The binding site on this bacterial DUF6922 domain-containing protein poses a mixed chemical problem: its helices present aromatic rings and methionines among charged and polar groups. A binder has to cover the greasy surface while leaving those polar groups either water or a suitable partner.

Target sequence: MVSIPEELRYLFWDTDFESLNHQKHKRYIIERILELGDEKAYRWMFKTYKSEEIIEAVKKSRNISRKTALMMCNFYDIPKEEVACLKTSFPIKH

Starting binder, a 120-residue nanobody (VHH): QLQLVESGGGLVQPGGSLRLSCEASGFTSIVLAMGWYRQAPGKQRELVAYILLFDITDYADSVKGRFTISRDNAKNTVYLQMNSLRPEDTAIYYCAKLLYSDGVVTVAYWGKGTPVTVSS

Structure prediction before any mutation:
């Protein structure tokens, strides 16, 4: 069982840290690390999750900034059109 | 055109130093996952070092403490500082744009290579 390291507690100030489970809450944990994490958080994320899981979170998340999403598209070679928070409405008349 | 262009190779004596450079051009943004590979005559190409976002780095055991990878994001350039060079470091050194998954890197784009010869 993989415990979330104590040094990452600072990222989860608004929830019950002890109740977090790396598999059950992986979307939430990945999103928080992507948006707010430092080097040690990113190292833990890369060690803990497969790239497919991180990529899925990037593609489907509505809780990461556009800047973070673009960075991850660069890193993983993700087509921008597959990322929810990067999709723009096509201009329609006007 | 996407290009990775290595420079800085050459002939050096054992114990010497070289600094390799790899400039990435034609990419729309800074390349966040870059690495160096090398291929000695008659051997398979091997990973030497890589650098990821937040300057997360790793090195082959054979070069730890002697080689340092770094980058200059303003120039979209990655460097390999090679110190205390040995004859077994003789190889063609290739820059690469990487994909990273589960502690394993794979290569998305190869550079053309720059030769390094370490001999008396």
């Amino acid at each position: 069982m993989v415990s979330i390291p104590e040094e990452l507690r600072y990222l989860f100030w608004d929830t019950d840290f002890e109740s977090l489970n790396h598999q059950k809450h992986k979307r939430y944990i990945i999103e928080r690390i992507l948006e707010l994490g430092d080097e040690k958080a990113y190292r833990w994320m890369f060690k803990t999750y497969k790239s497919e899981e991180i990529i899925e979170a990037v593609k489907k998340s509505r809780n990461i900034s556009r800047k973070t999403a673009l960075m991850m598209c660069n890193f993983y070679d993700i087509p921008k059109e597959e990322v929810a928070c990067l999709k723009t409405s096509f201009p329609i008349k006007h | 055109q996407l290009q990775l262009v290595e420079s800085g190779g050459g002939l050096v004596q054992p114990g010497g130093s070289l600094r390799l450079s790899c400039e990435a051009s034609g990419f729309t943004s800074i390349v966040l996952a870059m690495g160096w590979y090398r291929q000695a005559p008659g051997k398979q190409r091997e990973l030497v070092a890589y650098i990821l976002l937040f300057d997360i780095t790793d090195y082959a055991d054979s070069v730890k403490g002697r080689f340092t990878i770094s980058r200059d994001n303003a120039k979209n350039t990655v460097y390999l500082q090679m110190n205390s060079l040995r004859p077994e470091d003789t190889a063609i050194y290739y820059c690469a744009k990487l994909l990273y998954s589960d502690g394993v890197v794979t290569v998305a784009y190869w550079g053309k290579g720059t030769p390094v010869t370490v001999s008396s």

None of these nanobodies has been made or assayed, so all structures and binding effects are predictions. Numbering runs sequentially along each chain and follows no antibody scheme.

Initially, the binder's CDR1 meets target Asn74, CDR2 covers target Tyr42, Arg43, Phe46, Met71 and Phe75, and CDR3 reaches target Phe46, Ser51 and Phe75. Each trial modifies the baseline, meaning the best design so far.

## Trial 1: D102E

D102E in CDR3 is predicted to be harmful and is dropped. Binder Asp102 hydrogen-bonds to the backbone of target Ser51, while the variant cannot be placed reliably. Glutamate keeps the charge, so its extra methylene may spoil the geometry.

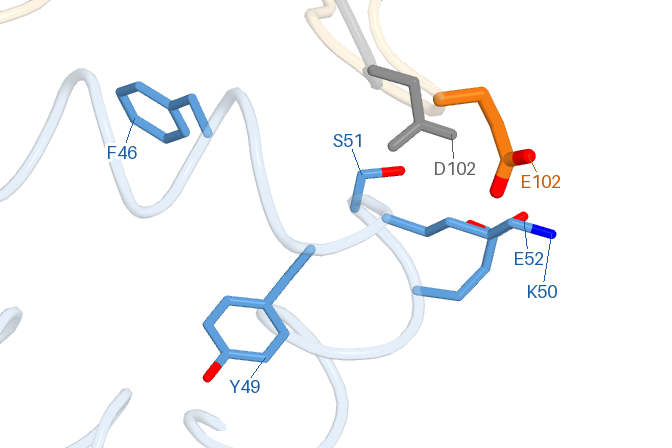
D102E laid onto the baseline pose near target Lys50, Ser51 and Glu52, with the old side chain gray, the new one orange and target residues blue. The close-ups each come from a single predicted structure, whose polar contacts are dashed; some don't hold up in repeat predictions, and the text doesn't count them.

## Trial 2: I30Q+I56E

The calculation disfavors I30Q+I56E, so the baseline stands. In CDR1, Ile30 hydrogen-bonds through its backbone to target Asn74; in CDR2, Ile56 rests against target Tyr42, Arg43 and Phe46. A carboxylate beside those rings could be costly, but the variant's pose is uncertain and neither change is isolated.

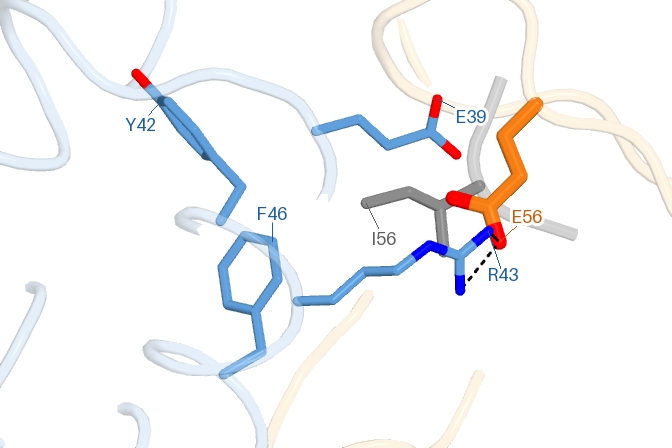
I56E beside target Tyr42, Arg43 and Phe46.

## Trial 3: K97Q+D102E

With K97Q+D102E, both in CDR3, predicted affinity decreases and neither is kept. Binder Lys97 has no consistent target contact, and the variant has no dependable pose. Disturbing Asp102's bond to target Ser51 could suffice, since D102E is disfavored alone.

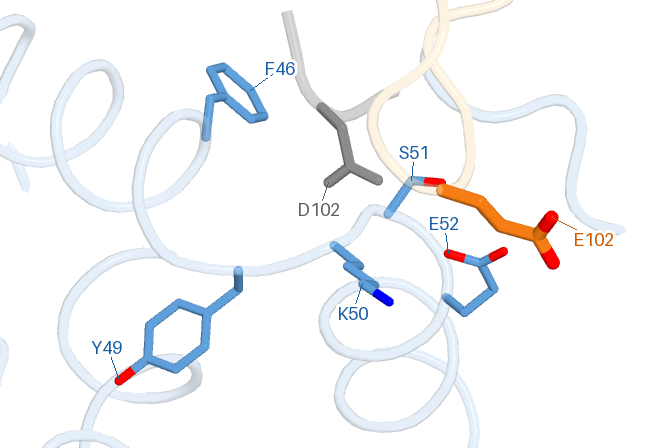
D102E overlaid on the baseline pose near target Phe46, Lys50 and Ser51.

## Trial 4: L32D

L32D in CDR1 is predicted to be roughly harmless, and the baseline stays. Binder Leu32 leans on target Asn74, a contact that may contribute little. The aspartate variant's placement is uncertain, so contacts cannot explain the tolerance.

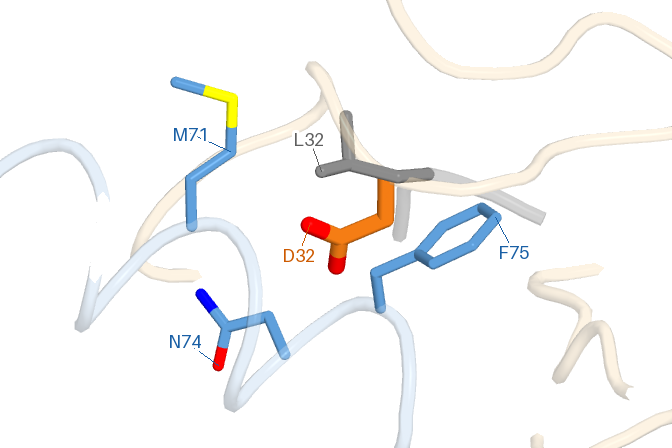
L32D near target Met71, Asn74 and Phe75.

## Trial 5: L32Y+T57D

L32Y+T57D is strongly favored by the calculation and becomes the baseline. Binder Tyr32 keeps the contact with target Asn74 and extends to Met71. In CDR2, Thr57 only grazes target Arg43, whereas Asp57 forms a salt bridge with it. Both the broader ring and the charge pairing plausibly help, but their shares cannot be separated.

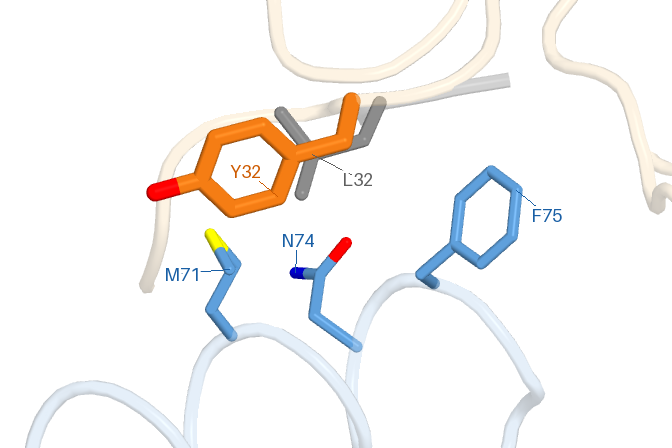
L32Y with target Met71, Asn74 and Phe75.

## Trial 6: L53F

L53F in CDR2 lowers predicted affinity, so leucine stays. Binder Leu53 nestles among target Tyr42, Phe46, Met71, Met72 and Phe75, and phenylalanine retains all but Met71. Binder Phe54 also loses target Met71, and binder Ile56 loses target Tyr42 and Phe46. The bulkier ring seems to displace its neighbors, outweighing a new backbone hydrogen bond from binder Tyr32 to target Asn74.

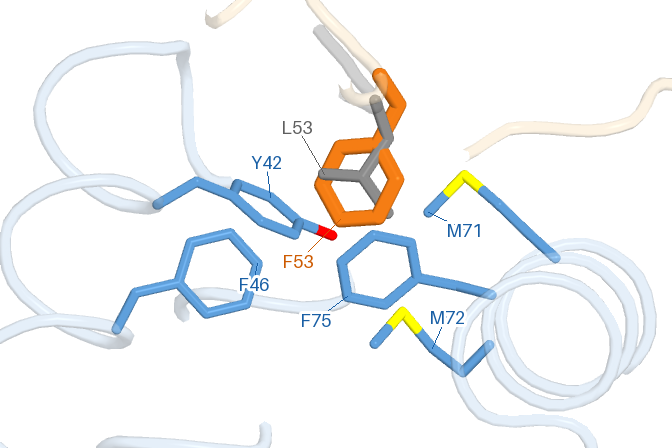
L53F among target Tyr42, Phe46, Met71, Met72 and Phe75.

## Trial 7: Y32N+L53P

Y32N+L53P is predicted to be very harmful and is discarded. No trustworthy pose emerges. Asparagine removes the ring lying against target Met71 and Asn74, while proline replaces the leucine in the hydrophobic patch and may distort CDR2. Either could be responsible.

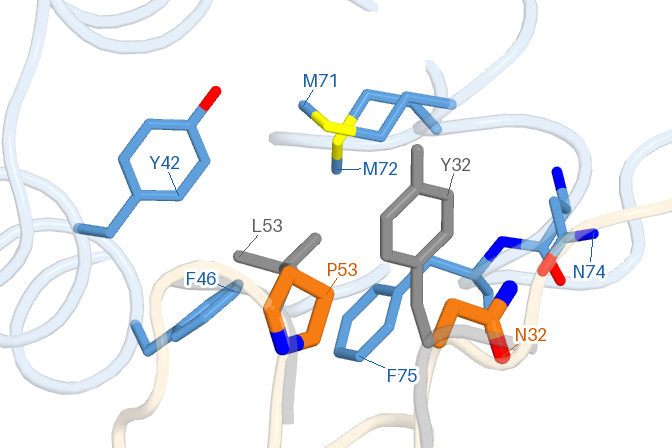
Y32N+L53P laid onto the baseline pose near target Tyr42, Met71, Asn74 and Phe75.

## Trial 8: F54M

With F54M in CDR2, predicted affinity increases greatly, giving a new baseline. Binder Phe54 contacts target Glu39, Tyr42 and Met71; methionine instead lies against Asp38 and Tyr42. Binder Asp57 gains a backbone hydrogen bond to target Arg43, though it also approaches the like-charged target Glu39. A flexible side chain may let the loop settle better than a rigid ring does.

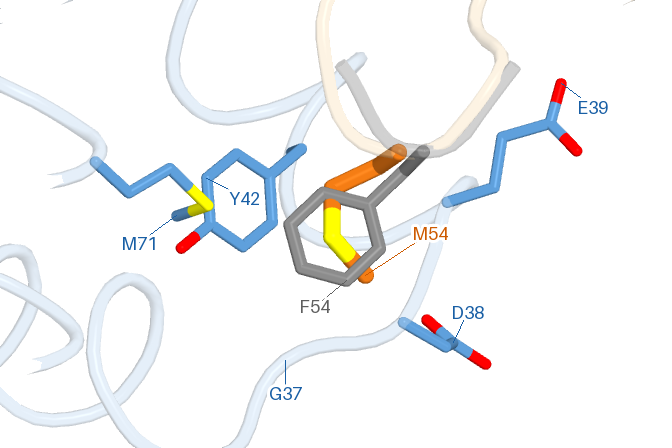
F54M beside target Asp38, Glu39, Tyr42 and Met71.

## Trial 9: A33G

The calculation strongly disfavors A33G in CDR1, and alanine is retained. The methyl of binder Ala33 touches target Phe75, whereas glycine makes no lasting contact. Binder Ser29 also loses its hydrogen bond to target Asn74, although binder Tyr32 and Asp102 gain bonds to target Asn74 and Ser51, respectively. Lost packing and a looser loop are plausible causes.

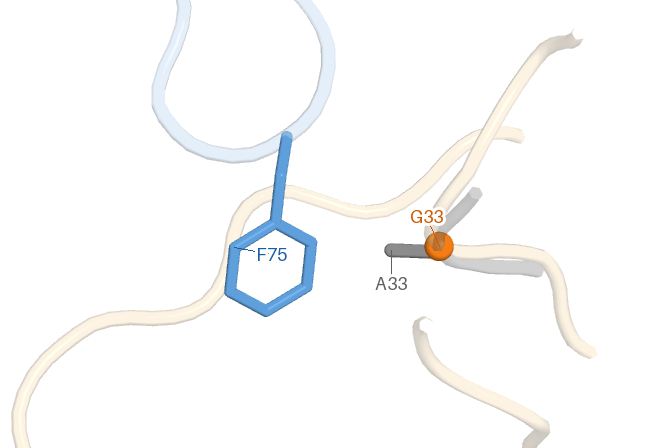
A33G next to target Phe75.

## Trial 10: S101T

S101T in CDR3 leaves predicted affinity about the same and is not adopted. Both side chains merely brush target Ser51, so the added methyl apparently finds little to cover. Binder Asp102 gains a hydrogen bond to that serine without evident benefit.

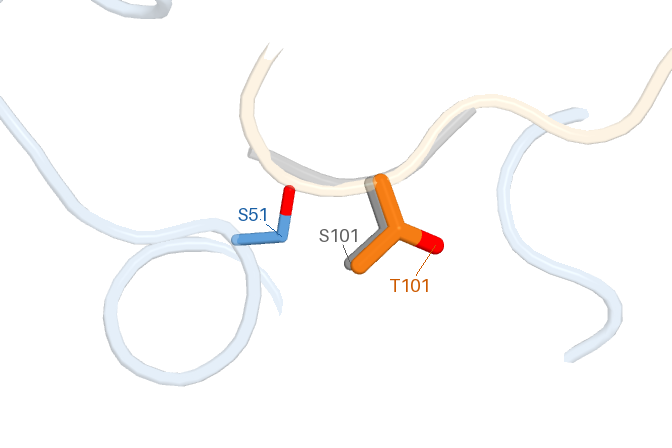
S101T next to target Ser51.

## Trial 11: A33D

A33D is predicted to be very harmful, leaving the baseline unchanged. The model cannot position this variant with confidence. Aspartate would put a charge where binder Ala33 meets target Phe75; together with the glycine result, this suggests a need for a small nonpolar side chain.

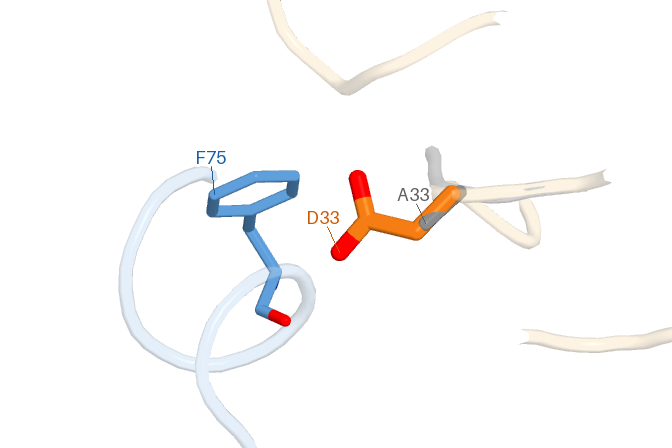
A33D superimposed on the baseline pose beside target Phe75.

## Trial 12: M54G

Predicted affinity decreases sharply with M54G, so methionine stays. Its packing against target Asp38 and Tyr42 gives way to glancing contact with Glu39 and Tyr42. Binder Asp57 loses its salt bridge to target Arg43, and binder Tyr32 its packing against target Asn74, although binder Asp102 gains contact with target Ser51. The side chain at 54 probably helps seat the wider interface.

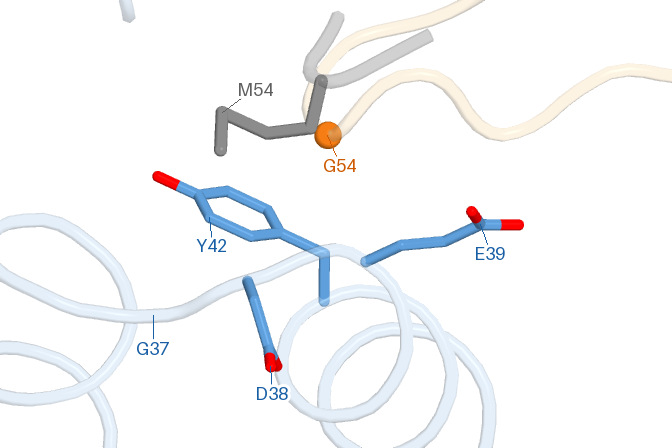
M54G near target Asp38, Glu39 and Tyr42.

## Trial 13: I56H+D57Q

I56H+D57Q in CDR2 is heavily disfavored by the calculation and set aside. Binder His56 hydrogen-bonds to target Glu39 but gives up isoleucine's packing against Tyr42, Arg43 and Phe46. Binder Gln57 avoids the repulsion from target Glu39, yet loses both the salt bridge and the backbone bond to Arg43. Either loss could dominate.

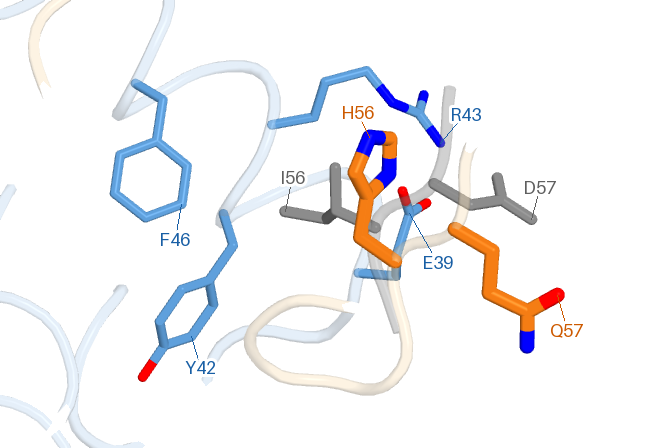
I56H+D57Q with target Glu39, Tyr42, Arg43 and Phe46.

## Trial 14: S101W

S101W is predicted to be helpful and joins the baseline. Where serine hardly reaches target Ser51, tryptophan spreads over Ser51, Ile55 and Tyr76. Binder Tyr100 now also meets target Tyr76, and binder Asp102 adds contact with target Lys50 and a hydrogen bond to Ser51. The large indole likely covers surface beyond the reach of serine or threonine.

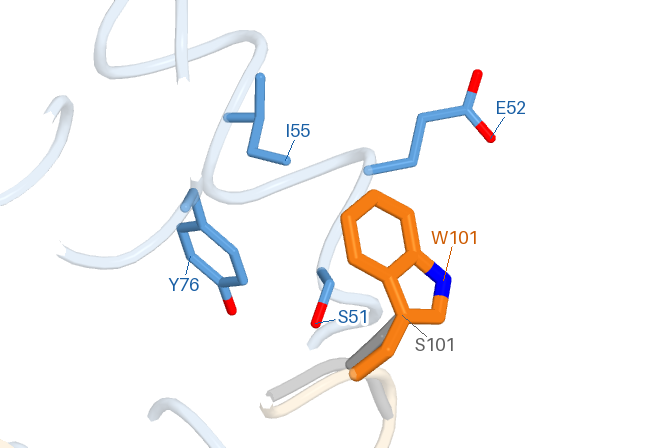
S101W among target Ser51, Ile55 and Tyr76.

## Trial 15: S29G

S29G in CDR1 brings a large decrease in predicted affinity and is not kept. Binder Ser29 hydrogen-bonds to target Asn74, which glycine only skims. Losing the hydroxyl is the simplest explanation, though added flexibility may contribute.

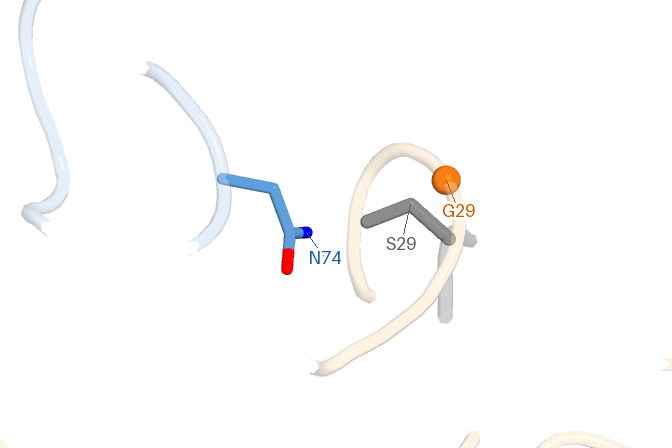
S29G beside target Asn74.

## Trial 16: L53R

The calculation strongly disfavors L53R, and the baseline holds. Leucine's contacts with target Tyr42, Phe46, Met72 and Phe75 disappear as the nanobody adopts a different pose, in which its Arg53 hydrogen-bonds to the backbone of target Trp13. The hydrophobic patch probably cannot accommodate a long, charged side chain.

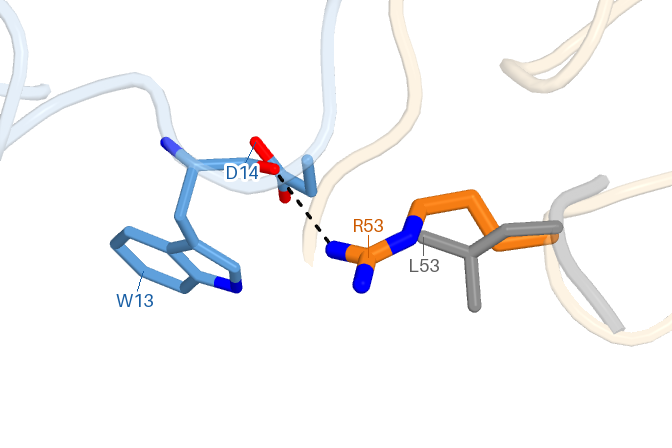
L53R near target Trp13 and Asp14, with the previous binder laid onto the variant's pose.

## What this target wants

The best design overall carries L32Y+F54M+T57D+S101W. It is predicted to be far better than the start, with a confidently modelled interface.

Final sequence: QLQLVESGGGLVQPGGSLRLSCEASGFTSIVYAMGWYRQAPGKQRELVAYILLMDIDDYADSVKGRFTISRDNAKNTVYLQMNSLRPEDTAIYYCAKLLYWDGVVTVAYWGKGTPVTVSS

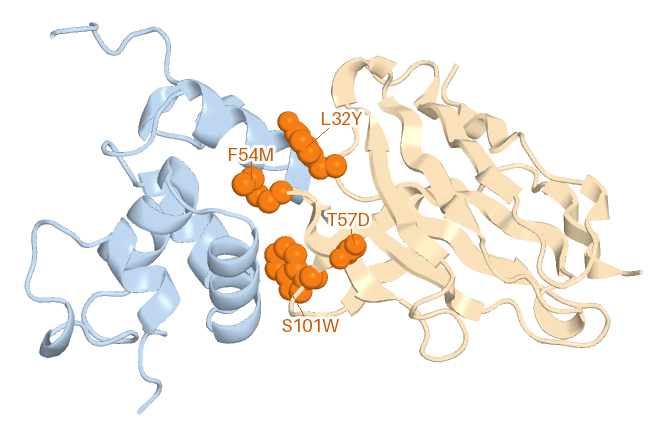
The whole final complex, with the target pale blue, the binder pale orange and side chains that differ from the start as orange spheres.

The predictions favor a nonpolar CDR2 core, with binder Leu52, Leu53 and Ile56 together covering target Tyr42, Phe46, Met72 and Phe75. Fit appears to matter more than bulk: leucine outranks phenylalanine at binder position 53, and methionine outranks both phenylalanine and glycine at 54. Large rings suit the flanks, where binder Tyr100 and Trp101 meet target Tyr76 and binder Tyr32 meets target Met71.

The favored polar contacts link binder Ser29 and the Ile30 backbone to target Asn74, binder Asp57 to target Arg43, and the short binder Asp102 to target Ser51. The predicted gain from Tyr32 and Asp57 is established only as a pair.

On the binder, the calculations argue against arginine at 53, aspartate at 33, glycine at 29, 33 or 54, and a longer acid at 102. Proline at 53 and polar replacements for Ile56 also look unfavorable, though each appears only alongside another change.